# Shaping a minibinder against an Anaerofustis DUF3788 protein

The target, a DUF3788 domain-containing protein from Anaerofustis, or possibly one domain of it: MEWKEMYPIDKMPTDEELSTYITSPLYEDLCKYLSVEFNAKRSVEYSKCAAIPGWNVKYKKGIKSLCVVYPEKDIPKVMVVIGNKLENEAEAIIYTSSDYVMSRYKESKSNSGLGTWLVLDLLNEEVLSDIKRLIELKAKAK

The starting binder, 87 residues long: SNEVLDYYKKEVDEIARELNKEPASEKEIRRLLRRAKKLHKEFSQYVDAMKDYENSEEYLKEVDIILMFFRHLIILVEDALYDKINN

Structure prediction before any mutation:
């Protein structure tokens, strides 16, 4: 059963239900990292966008987005939005990161002025580490 | 081509261009955020109003792309606003 069918707009999942559906220690580590390191505000919000439908988890520092987690069984997706001002610093991180993250970055890079919408499968510890470095960049950006 | 969808794509692009110019002030960034949110709401209402009249696969894909554009645009403007306020 797809995520949006299990939890339609009028049935918001609990944190426990999110953890059970995702079933990922990497997701739990990411959530703890965001809360402990940045005291990030967590919200569960609904997306009507068909490409990323249903309830998703947002982490913010104030109004600044640190990441968005899209629930999927075992391997959730994590989006980090990189504005043009941060592009050079983010590239420095990405080109010293895993081949997977570099490949996804090259596919997602845009010249449209909407920044880079880096969507990564939370595959393993290496990808989690790369995501954490990008989140730290955003959290400490001036 | 759908003129309404083209209008909203054009408005997203314009806000993005204004954001990427050196917007000088918190006031300008707040104006861009209000405009982006207003347009997102208006577009969402348009899509809801048209749900019984337009449901082709091509139209729905384009709607989805524009909704994603608004979502990411609002993130970008909010990020910029945060950075302006806190730096």
């Amino acid at each position: 059963m797809e995520w949006k069918e299990m939890y339609p707009i009028d049935k918001m999942p609990t944190d426990e239900e999110l953890s059970t559906y995702i079933t990922s220690p990497l997701y739990e580590d990411l959530c703890k990292y965001l809360s402990v390191e940045f005291n990030a505000k967590r919200s569960v919000e609904y997306s009507k966008c068909a490409a990323i439908p249903g309830w998703n988890v947002k982490y913010k520092k104030g109004i600044k987005s640190l990441c968005v987690v899209y629930p999927e069984k075992d391997i959730p997706k994590v989006m980090v939005v990189i504005g043009n001002k941060l592009e050079n610093e983010a590239e420095a991180i990405i080109y010293t990161s895993s081949d997977y993250v570099m490949s996804r970055y090259k596919e997602s890079k845009s010249n449209s002025g909407l920044g880079t919408w880096l969507v990564l499968d939370l595959l393993n510890e290496e990808v989690l580490s790369d995501i954490k470095r990008l989140i730290e960049l955003k959290a400490k950006a001036k | 081509s759908n003129e309404v969808l083209d209008y909203y794509k054009k408005e997203v692009d314009e806000i993005a261009r204004e954001l990427n110019k050196e917007p000088a002030s918190e006031k300008e960034i707040r104006r861009l955020l209000r405009r982006a949110k207003k347009l997102h709401k208006e577009f969402s209402q348009y899509v809801d109003a048209m749900k019984d009249y337009e449901n082709s696969e091509e139209y729905l894909k384009e709607v989805d792309i524009i909704l994603m554009f608004f979502r990411h645009l609002i993130i970008l403007v909010e990020d910029a606003l945060y950075d302006k306020i806190n730096n």

The site combines hydrophobic target residues, including Met79, Val81, Leu114 and Trp117, with charged ones such as Lys58, Lys64 and Lys138. The binder lays its third helix across this surface, from the target loop around Cys49 to the region around Lys64. All structures and binding effects here are computed, not measured, and may be mistaken.

The best design so far is called the current lead, and each step modifies it.

## Step 1: L67Y

The binder receives L67Y, and the predicted outcome for binding is essentially no change. Neither leucine nor tyrosine at this helix 3 position keeps a steady hold on the target, so the added ring appears to have nothing to work with. The starting design remains the current lead.

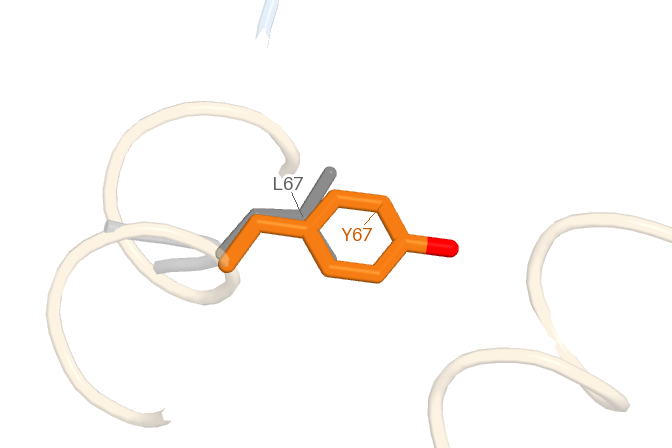
L67Y, with the old side chain in gray and the new in orange; target residues, blue in these close-ups, are too distant to be drawn here. Dashes in these pictures mark polar contacts in a single prediction; the description keeps to bonds found in a majority of the models.

## Step 2: H72I

Compared with the current lead, the binder carrying H72I shows a predicted gain in affinity. His72, in helix 3, rests against target Met79 and Trp117, while isoleucine keeps only Trp117. The benefit may come from putting a nonpolar side chain on a hydrophobic surface, where histidine's nitrogens are costly to bury. Elsewhere, binder Asp48 pairs with target Lys48 and binder Leu67 reaches Lys48 and Cys49, though binder Glu78 loses its salt bridge to Lys60. H72I is carried forward.

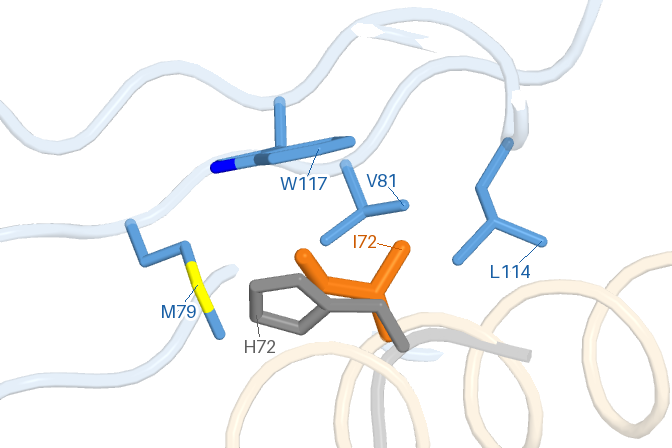
H72I among target Met79, Val81, Leu114 and Trp117.

## Step 3: D64E/D79N/Y82E

Following D64E/D79N/Y82E, the target is predicted to be bound far worse. All three lie in helix 3. Glu64 keeps target Ala50 but loses Cys49 and the backbone hydrogen bond to Ala51. Asn79 preserves aspartate's hydrogen bond to the target Ser65 backbone but, being neutral, forfeits the salt bridge to Lys138. Glu82 gives up target Lys61 while bonding to the Ile63 backbone. The lost charge pair is a plausible cause, though no replacement is isolated.

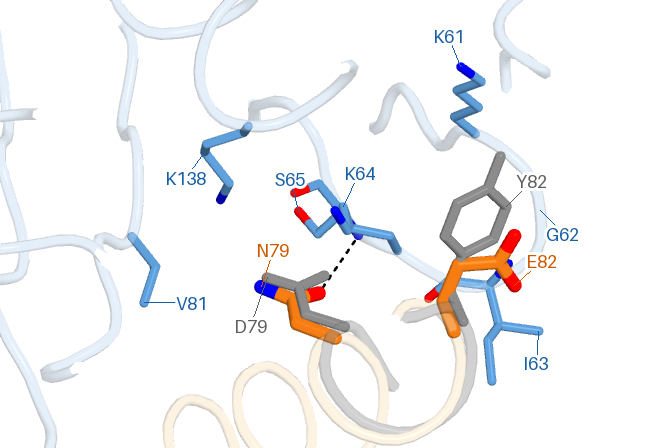
Y82E and D79N beside target Lys61 to Ser65, Val81 and Lys138.

## Step 4: S44D/D64S/L67Y

For S44D/D64S/L67Y, predicted binding is higher. In helix 2, Ser44 only grazes target Lys48, whereas Asp44 forms a salt bridge with it, taking over from binder Asp48. Ser64 retains target Cys49 and the Ala50 backbone hydrogen bond, but drops the bond to Ala51. Tyr67 lies against Lys48 and Cys49, as leucine does. Binder Arg71 also gains a salt bridge to target Glu45 and contact with Val68. Better charge pairing may explain the gain, but the credit cannot be divided. All three replacements join H72I in the current lead.

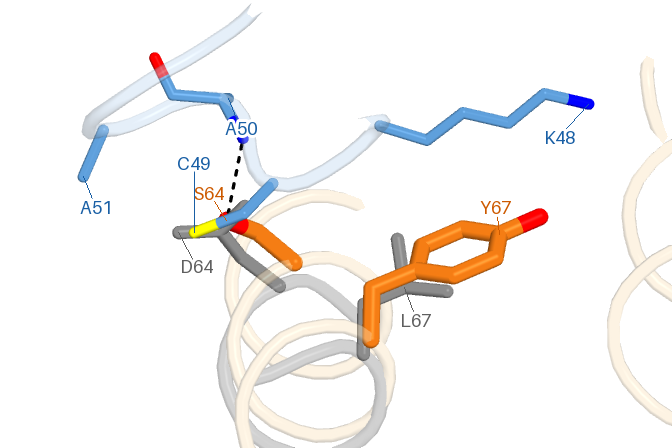
D64S and L67Y next to target Lys48, Cys49, Ala50 and Ala51.

## Step 5: R71H

With R71H in the binder, the computed outcome is a decline in binding. From helix 3, Arg71 pairs with target Glu45, touches Val68 and hydrogen-bonds to Asn56 and Tyr70. Histidine keeps the Tyr70 bond and meets Met79, but loses the rest. Shorter and mostly uncharged, it probably cannot span this polar network. The current lead is kept.

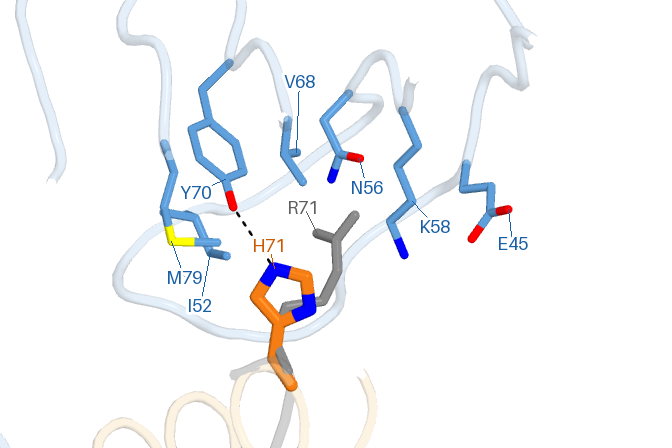
R71H with nearby target residues, including Glu45, Asn56, Val68, Tyr70 and Met79.

## Step 6: N20H/R71T/I75S

Against the current lead, the binder carrying N20H/R71T/I75S shows a large loss of predicted affinity. His20, in helix 1, gains a hydrogen bond to target Asn84. Thr71, however, only brushes Tyr70 and Met79, leaving arginine's network unmade. Ser75 still meets target Val81 but loses isoleucine's contact with Ser65. Shrinking both helix 3 side chains likely outweighs the new bond.

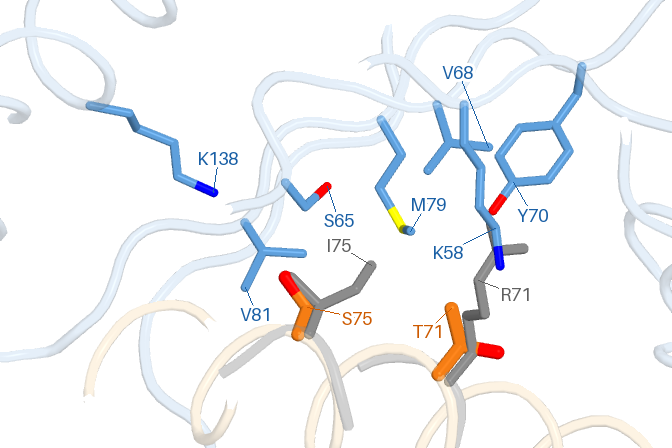
R71T and I75S facing target residues that include Ser65, Val68, Tyr70, Met79 and Val81.

## Step 7: M68F

After M68F, the target is expected to be bound about as well as by the current lead. Met68, in helix 3, touches target Cys49, and phenylalanine adds Met79 and Trp117. Meanwhile binder Ser64, Tyr67 and Phe69 each lose a contact, so the ring's gains may be offset by its neighbours' losses. Met68 stays.

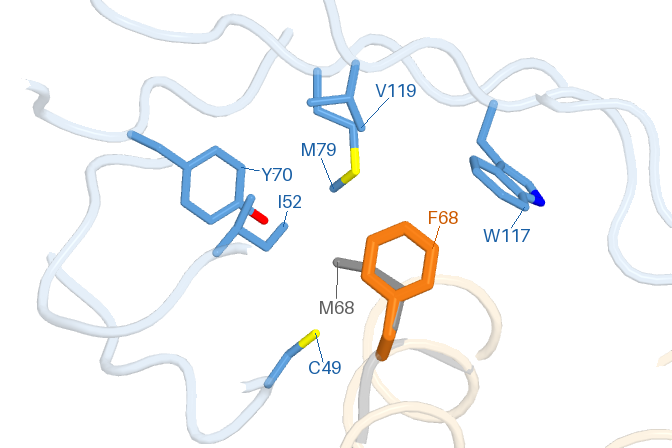
M68F near target Cys49, Ile52, Tyr70, Met79, Trp117 and Val119.

## Step 8: N20Y

For N20Y, modelled binding holds steady. Asn20 hardly reaches target Asn84, whereas tyrosine leans on it and hydrogen-bonds to its backbone. A bond at the edge of an interface may do little more than replace one to water. The replacement is not retained.

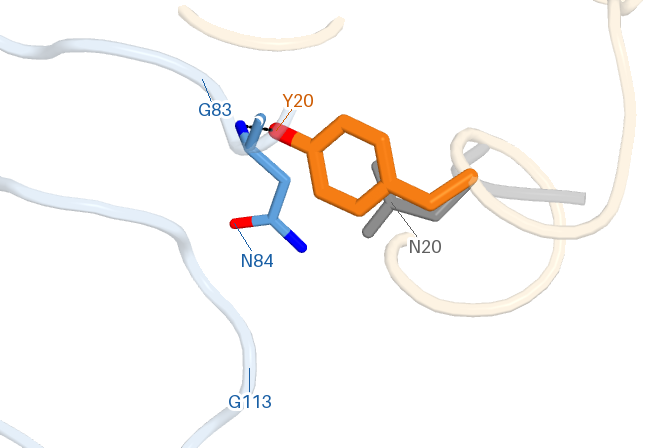
N20Y beside target Gly83, Asn84 and Gly113.

## Step 9: S64D/Y67L/E78Y

The binder receives S64D/Y67L/E78Y, and the predicted outcome is a decline in binding. Asp64 only skims target Ala51, losing serine's hold on Cys49 and Ala50. Leu67 keeps Cys49 but not Lys48, and binder Asp44 loses its bridge to that lysine. In helix 3, Tyr78 keeps target Ile63 but cannot reproduce glutamate's salt bridge to Lys58. Because position 78 changes too, this is no clean test of the two reversions.

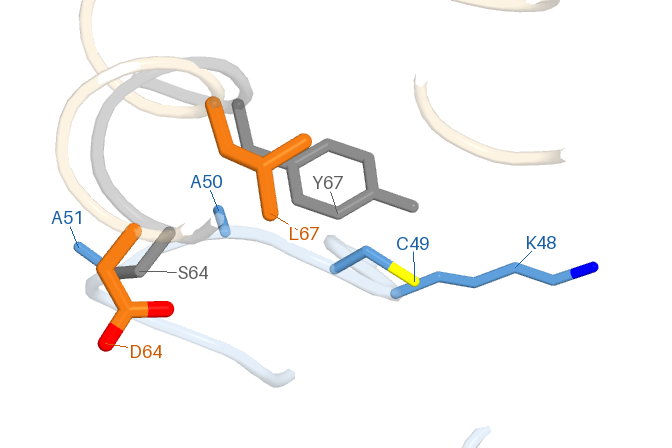
S64D and Y67L next to target Lys48, Cys49, Ala50 and Ala51.

## Step 10: D79Y

Relative to the current lead, the binder carrying D79Y shows a large predicted loss of affinity. Asp79 touches target Lys64, hydrogen-bonds to the Ser65 backbone and pairs with Lys138. Tyrosine lies against Lys64, Leu86 and Lys138 and bonds to the Lys138 backbone, but both of aspartate's polar links disappear. This single replacement suggests that extra surface contact cannot substitute for a well-placed carboxylate.

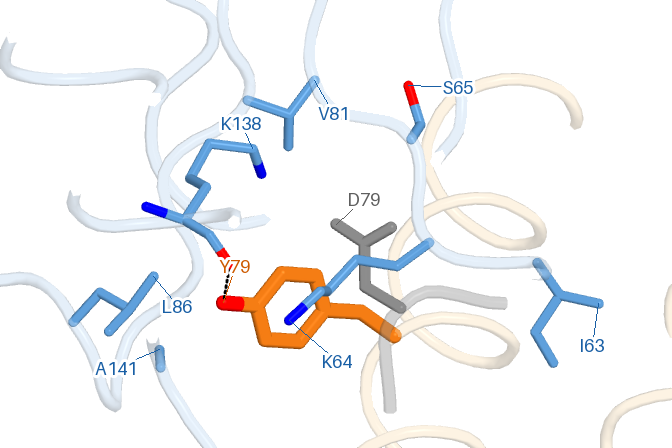
D79Y among target residues including Lys64, Ser65, Leu86 and Lys138.

## Step 11: L76M/E78M/L81F

Following L76M/E78M/L81F, all in helix 3, the target is predicted to be bound much worse. Met76 adds target Gly83 and Gly115 to leucine's partners, Val81 and Leu114, and Phe81 newly reaches Ile63. Met78 keeps Ile63 but loses the Lys58 salt bridge, while binder Asp44 also parts from Lys48. Lost charge pairs may contribute, but the contacts do not fully explain so large a drop.

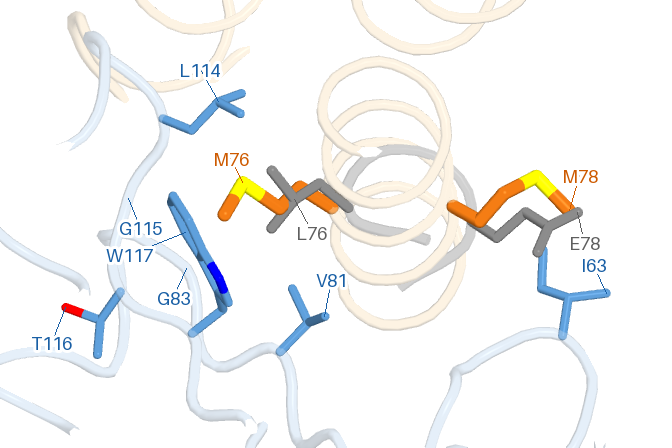
L76M and E78M with target Ile63, Val81, Gly83 and Leu114 to Trp117.

## Step 12: A16G/Y67Q/D79L

For A16G/Y67Q/D79L, predicted binding is far lower. The complex has no reliable modelled arrangement, so we can reason only from the old contacts. Ala16 scarcely meets target Leu114, but glycine may loosen helix 1. Glutamine removes the ring resting on target Lys48 and Cys49, and leucine cannot supply Asp79's polar links to Ser65 and Lys138.

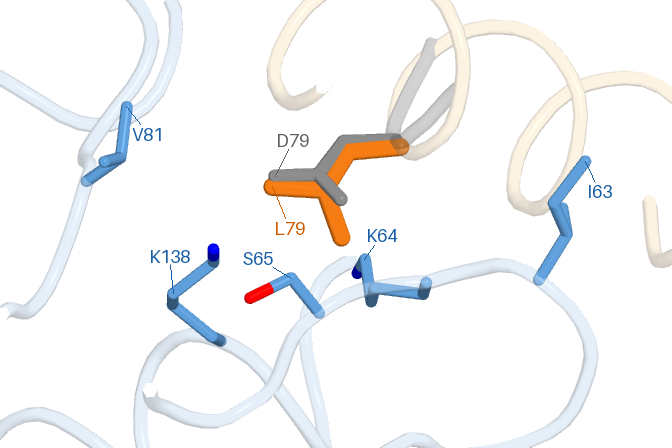
D79L, with the variant laid onto the earlier design's pose, near target Lys64, Ser65 and Lys138.

## Step 13: N20Y/I72Y/D79H

With N20Y/I72Y/D79H in the binder, the computed outcome is a steep decline in binding. Again the binder cannot be placed with confidence. N20Y alone is neutral, which points toward the other replacements. In the current lead, Ile72 fits against target Val81, Leu114 and Trp117, where tyrosine may be too large. His79 removes the negative charge facing target Lys138.

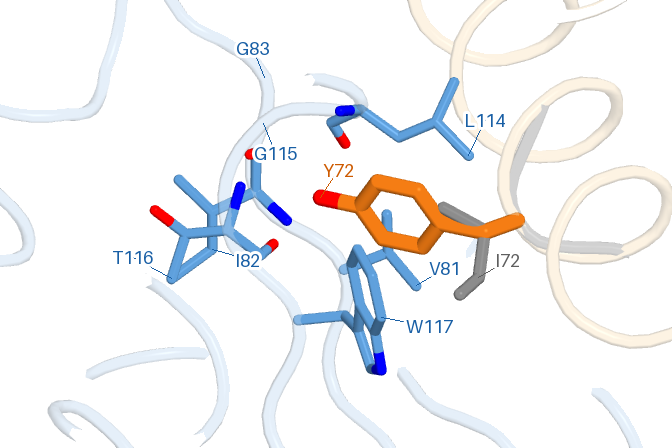
I72Y, with the variant superimposed on the earlier design's pose, near target Val81, Leu114 and Trp117.

## Step 14: R71E/E78K/D83F

Compared with the current lead, the binder carrying R71E/E78K/D83F shows a loss of predicted affinity. Glu71 exchanges arginine's network for a hydrogen bond to target Ser47. Lys78 loses the Lys58 pairing and sits near the like charge of target Lys60. Phe83, late in helix 3, trades a salt bridge to target Lys64 for contact with Lys85 and Lys142. Each replacement removes a charge pair, which probably accounts for the decline.

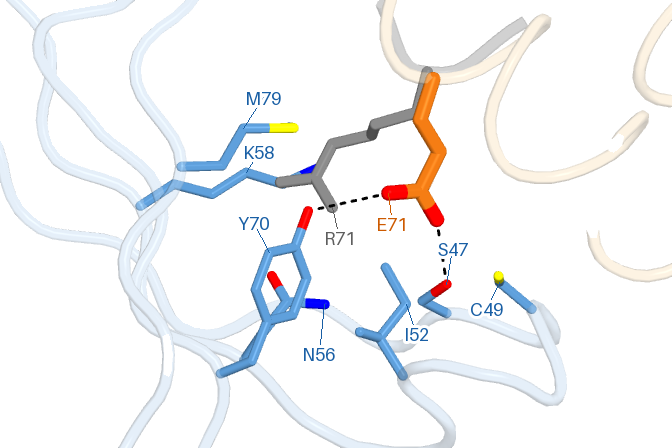
R71E among target residues including Ser47, Asn56, Lys58 and Tyr70.

## Step 15: I75A/D79S/N87G

After I75A/D79S/N87G, the target is expected to be bound far worse. Ala75 loses isoleucine's contacts with target Ser65 and Val81. Ser79 still touches Lys64 but makes neither the Ser65 hydrogen bond nor the Lys138 bridge. Gly87, at the binder's tail, lets go of target Lys142. The smaller side chains seem to leave this end of the interface poorly anchored.

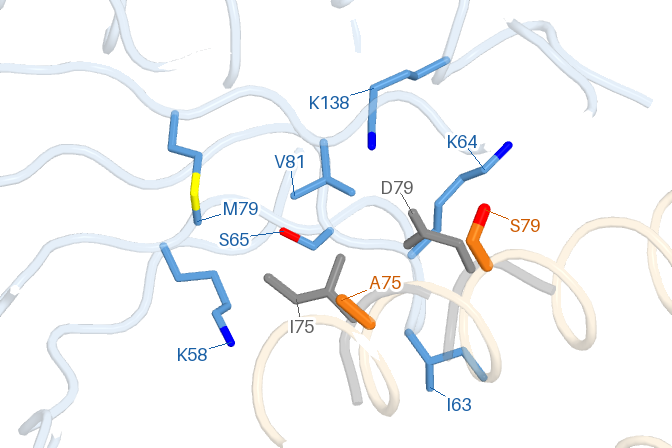
D79S and I75A facing target residues that include Lys64, Ser65, Val81 and Lys138.

## Step 16: A16W

For A16W, predicted binding is about level. Tryptophan reaches from helix 1 to target Asn84, Leu114 and Gly115 and hydrogen-bonds to the Gly113 backbone, well beyond alanine's reach. Binder Ile72 loses Val81 and Glu78 loses Ile63, however, which may cancel the benefit. Ala16 stays.

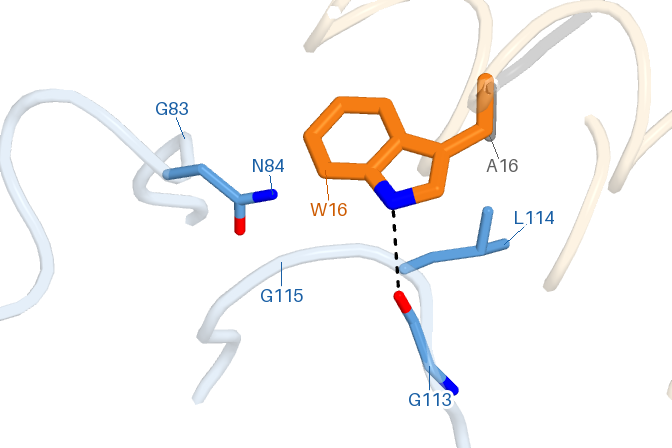
A16W beside target Gly83, Asn84, Gly113, Leu114 and Gly115.

## Step 17: E78M/D79F/Y82K

The binder receives E78M/D79F/Y82K, and the predicted outcome is a large decline in binding, with no dependable model of the complex. The acids that pair with target Lys58 and Lys138 are both removed. Tyr82, which lies along target Lys61 to Lys64, becomes a positive residue beside those lysines. Lost attraction and added repulsion are plausible causes.

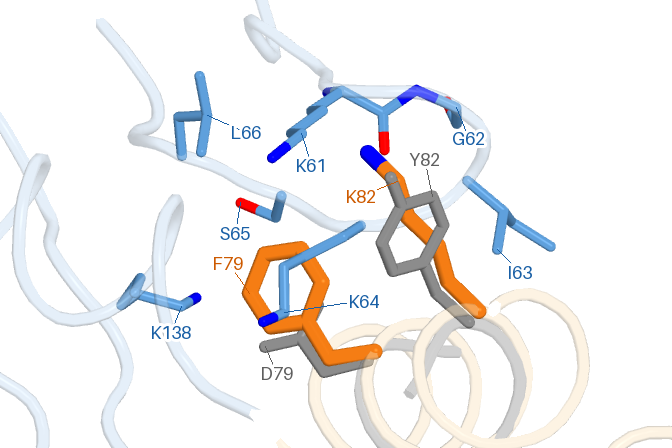
D79F and Y82K, with the variant laid onto the earlier design's pose, near target Lys61 to Leu66 and Lys138.

## Step 18: M68Y/F69I/D79L

Against the current lead, the binder carrying M68Y/F69I/D79L shows a large loss of computed affinity. Its position on the target is uncertain. The replacements alter Met68, which touches target Cys49, and Phe69, which covers Ser112 and Leu114. Losing Asp79 is the likeliest cause, given step 10, although the others may contribute.

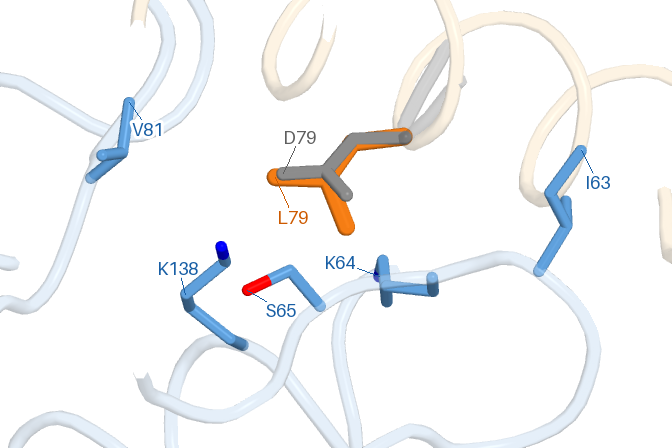
D79L, with the variant superimposed on the earlier design's pose, beside target Ile63, Lys64, Ser65, Val81 and Lys138.

## The resulting design

The best design comes from step 4 and carries S44D/D64S/L67Y/H72I. It is predicted to bind far better than the start, with a confidently modelled interface.

Its sequence: SNEVLDYYKKEVDEIARELNKEPASEKEIRRLLRRAKKLHKEFDQYVDAMKDYENSEEYLKEVSIIYMFFRILIILVEDALYDKINN

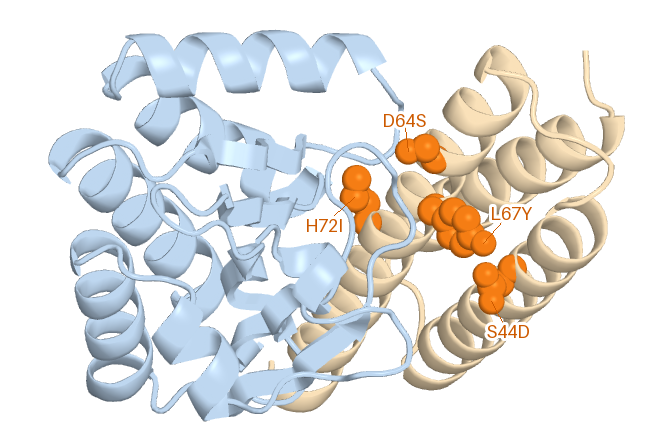
The final complex, with the target in pale blue, the binder in pale orange and side chains that differ from the start as orange spheres.

## What this target wants

The predictions favor a helix with a hydrophobic centre and well-placed charges around it. Binder Ile72 suits the surface of target Val81, Leu114 and Trp117 better than histidine does. Phe69, Leu73, Ile75 and Leu76 complete that centre, although none is tested alone.

Among the binder's charges, the strongest case is for Asp79, facing target Lys138 and the Ser65 backbone. Every variant lacking it is predicted to bind far worse, though only D79Y isolates the position. Position 71 favors a long, positive arginine that reaches target Glu45, Asn56 and Tyr70. Combined replacements more tentatively support acids at 78 and 83, opposite target Lys58 and Lys64, and tyrosine at 82. At the target's Lys48 to Ala50 loop, binder Asp44, Ser64 and Tyr67 are favored as a group.

The predictions argue against trading these charge pairs for hydrophobic bulk, or shrinking Ile75 along with its polar neighbours. Aromatic rings at binder positions 16, 20 or 68 add contacts but bring no predicted gain in binding.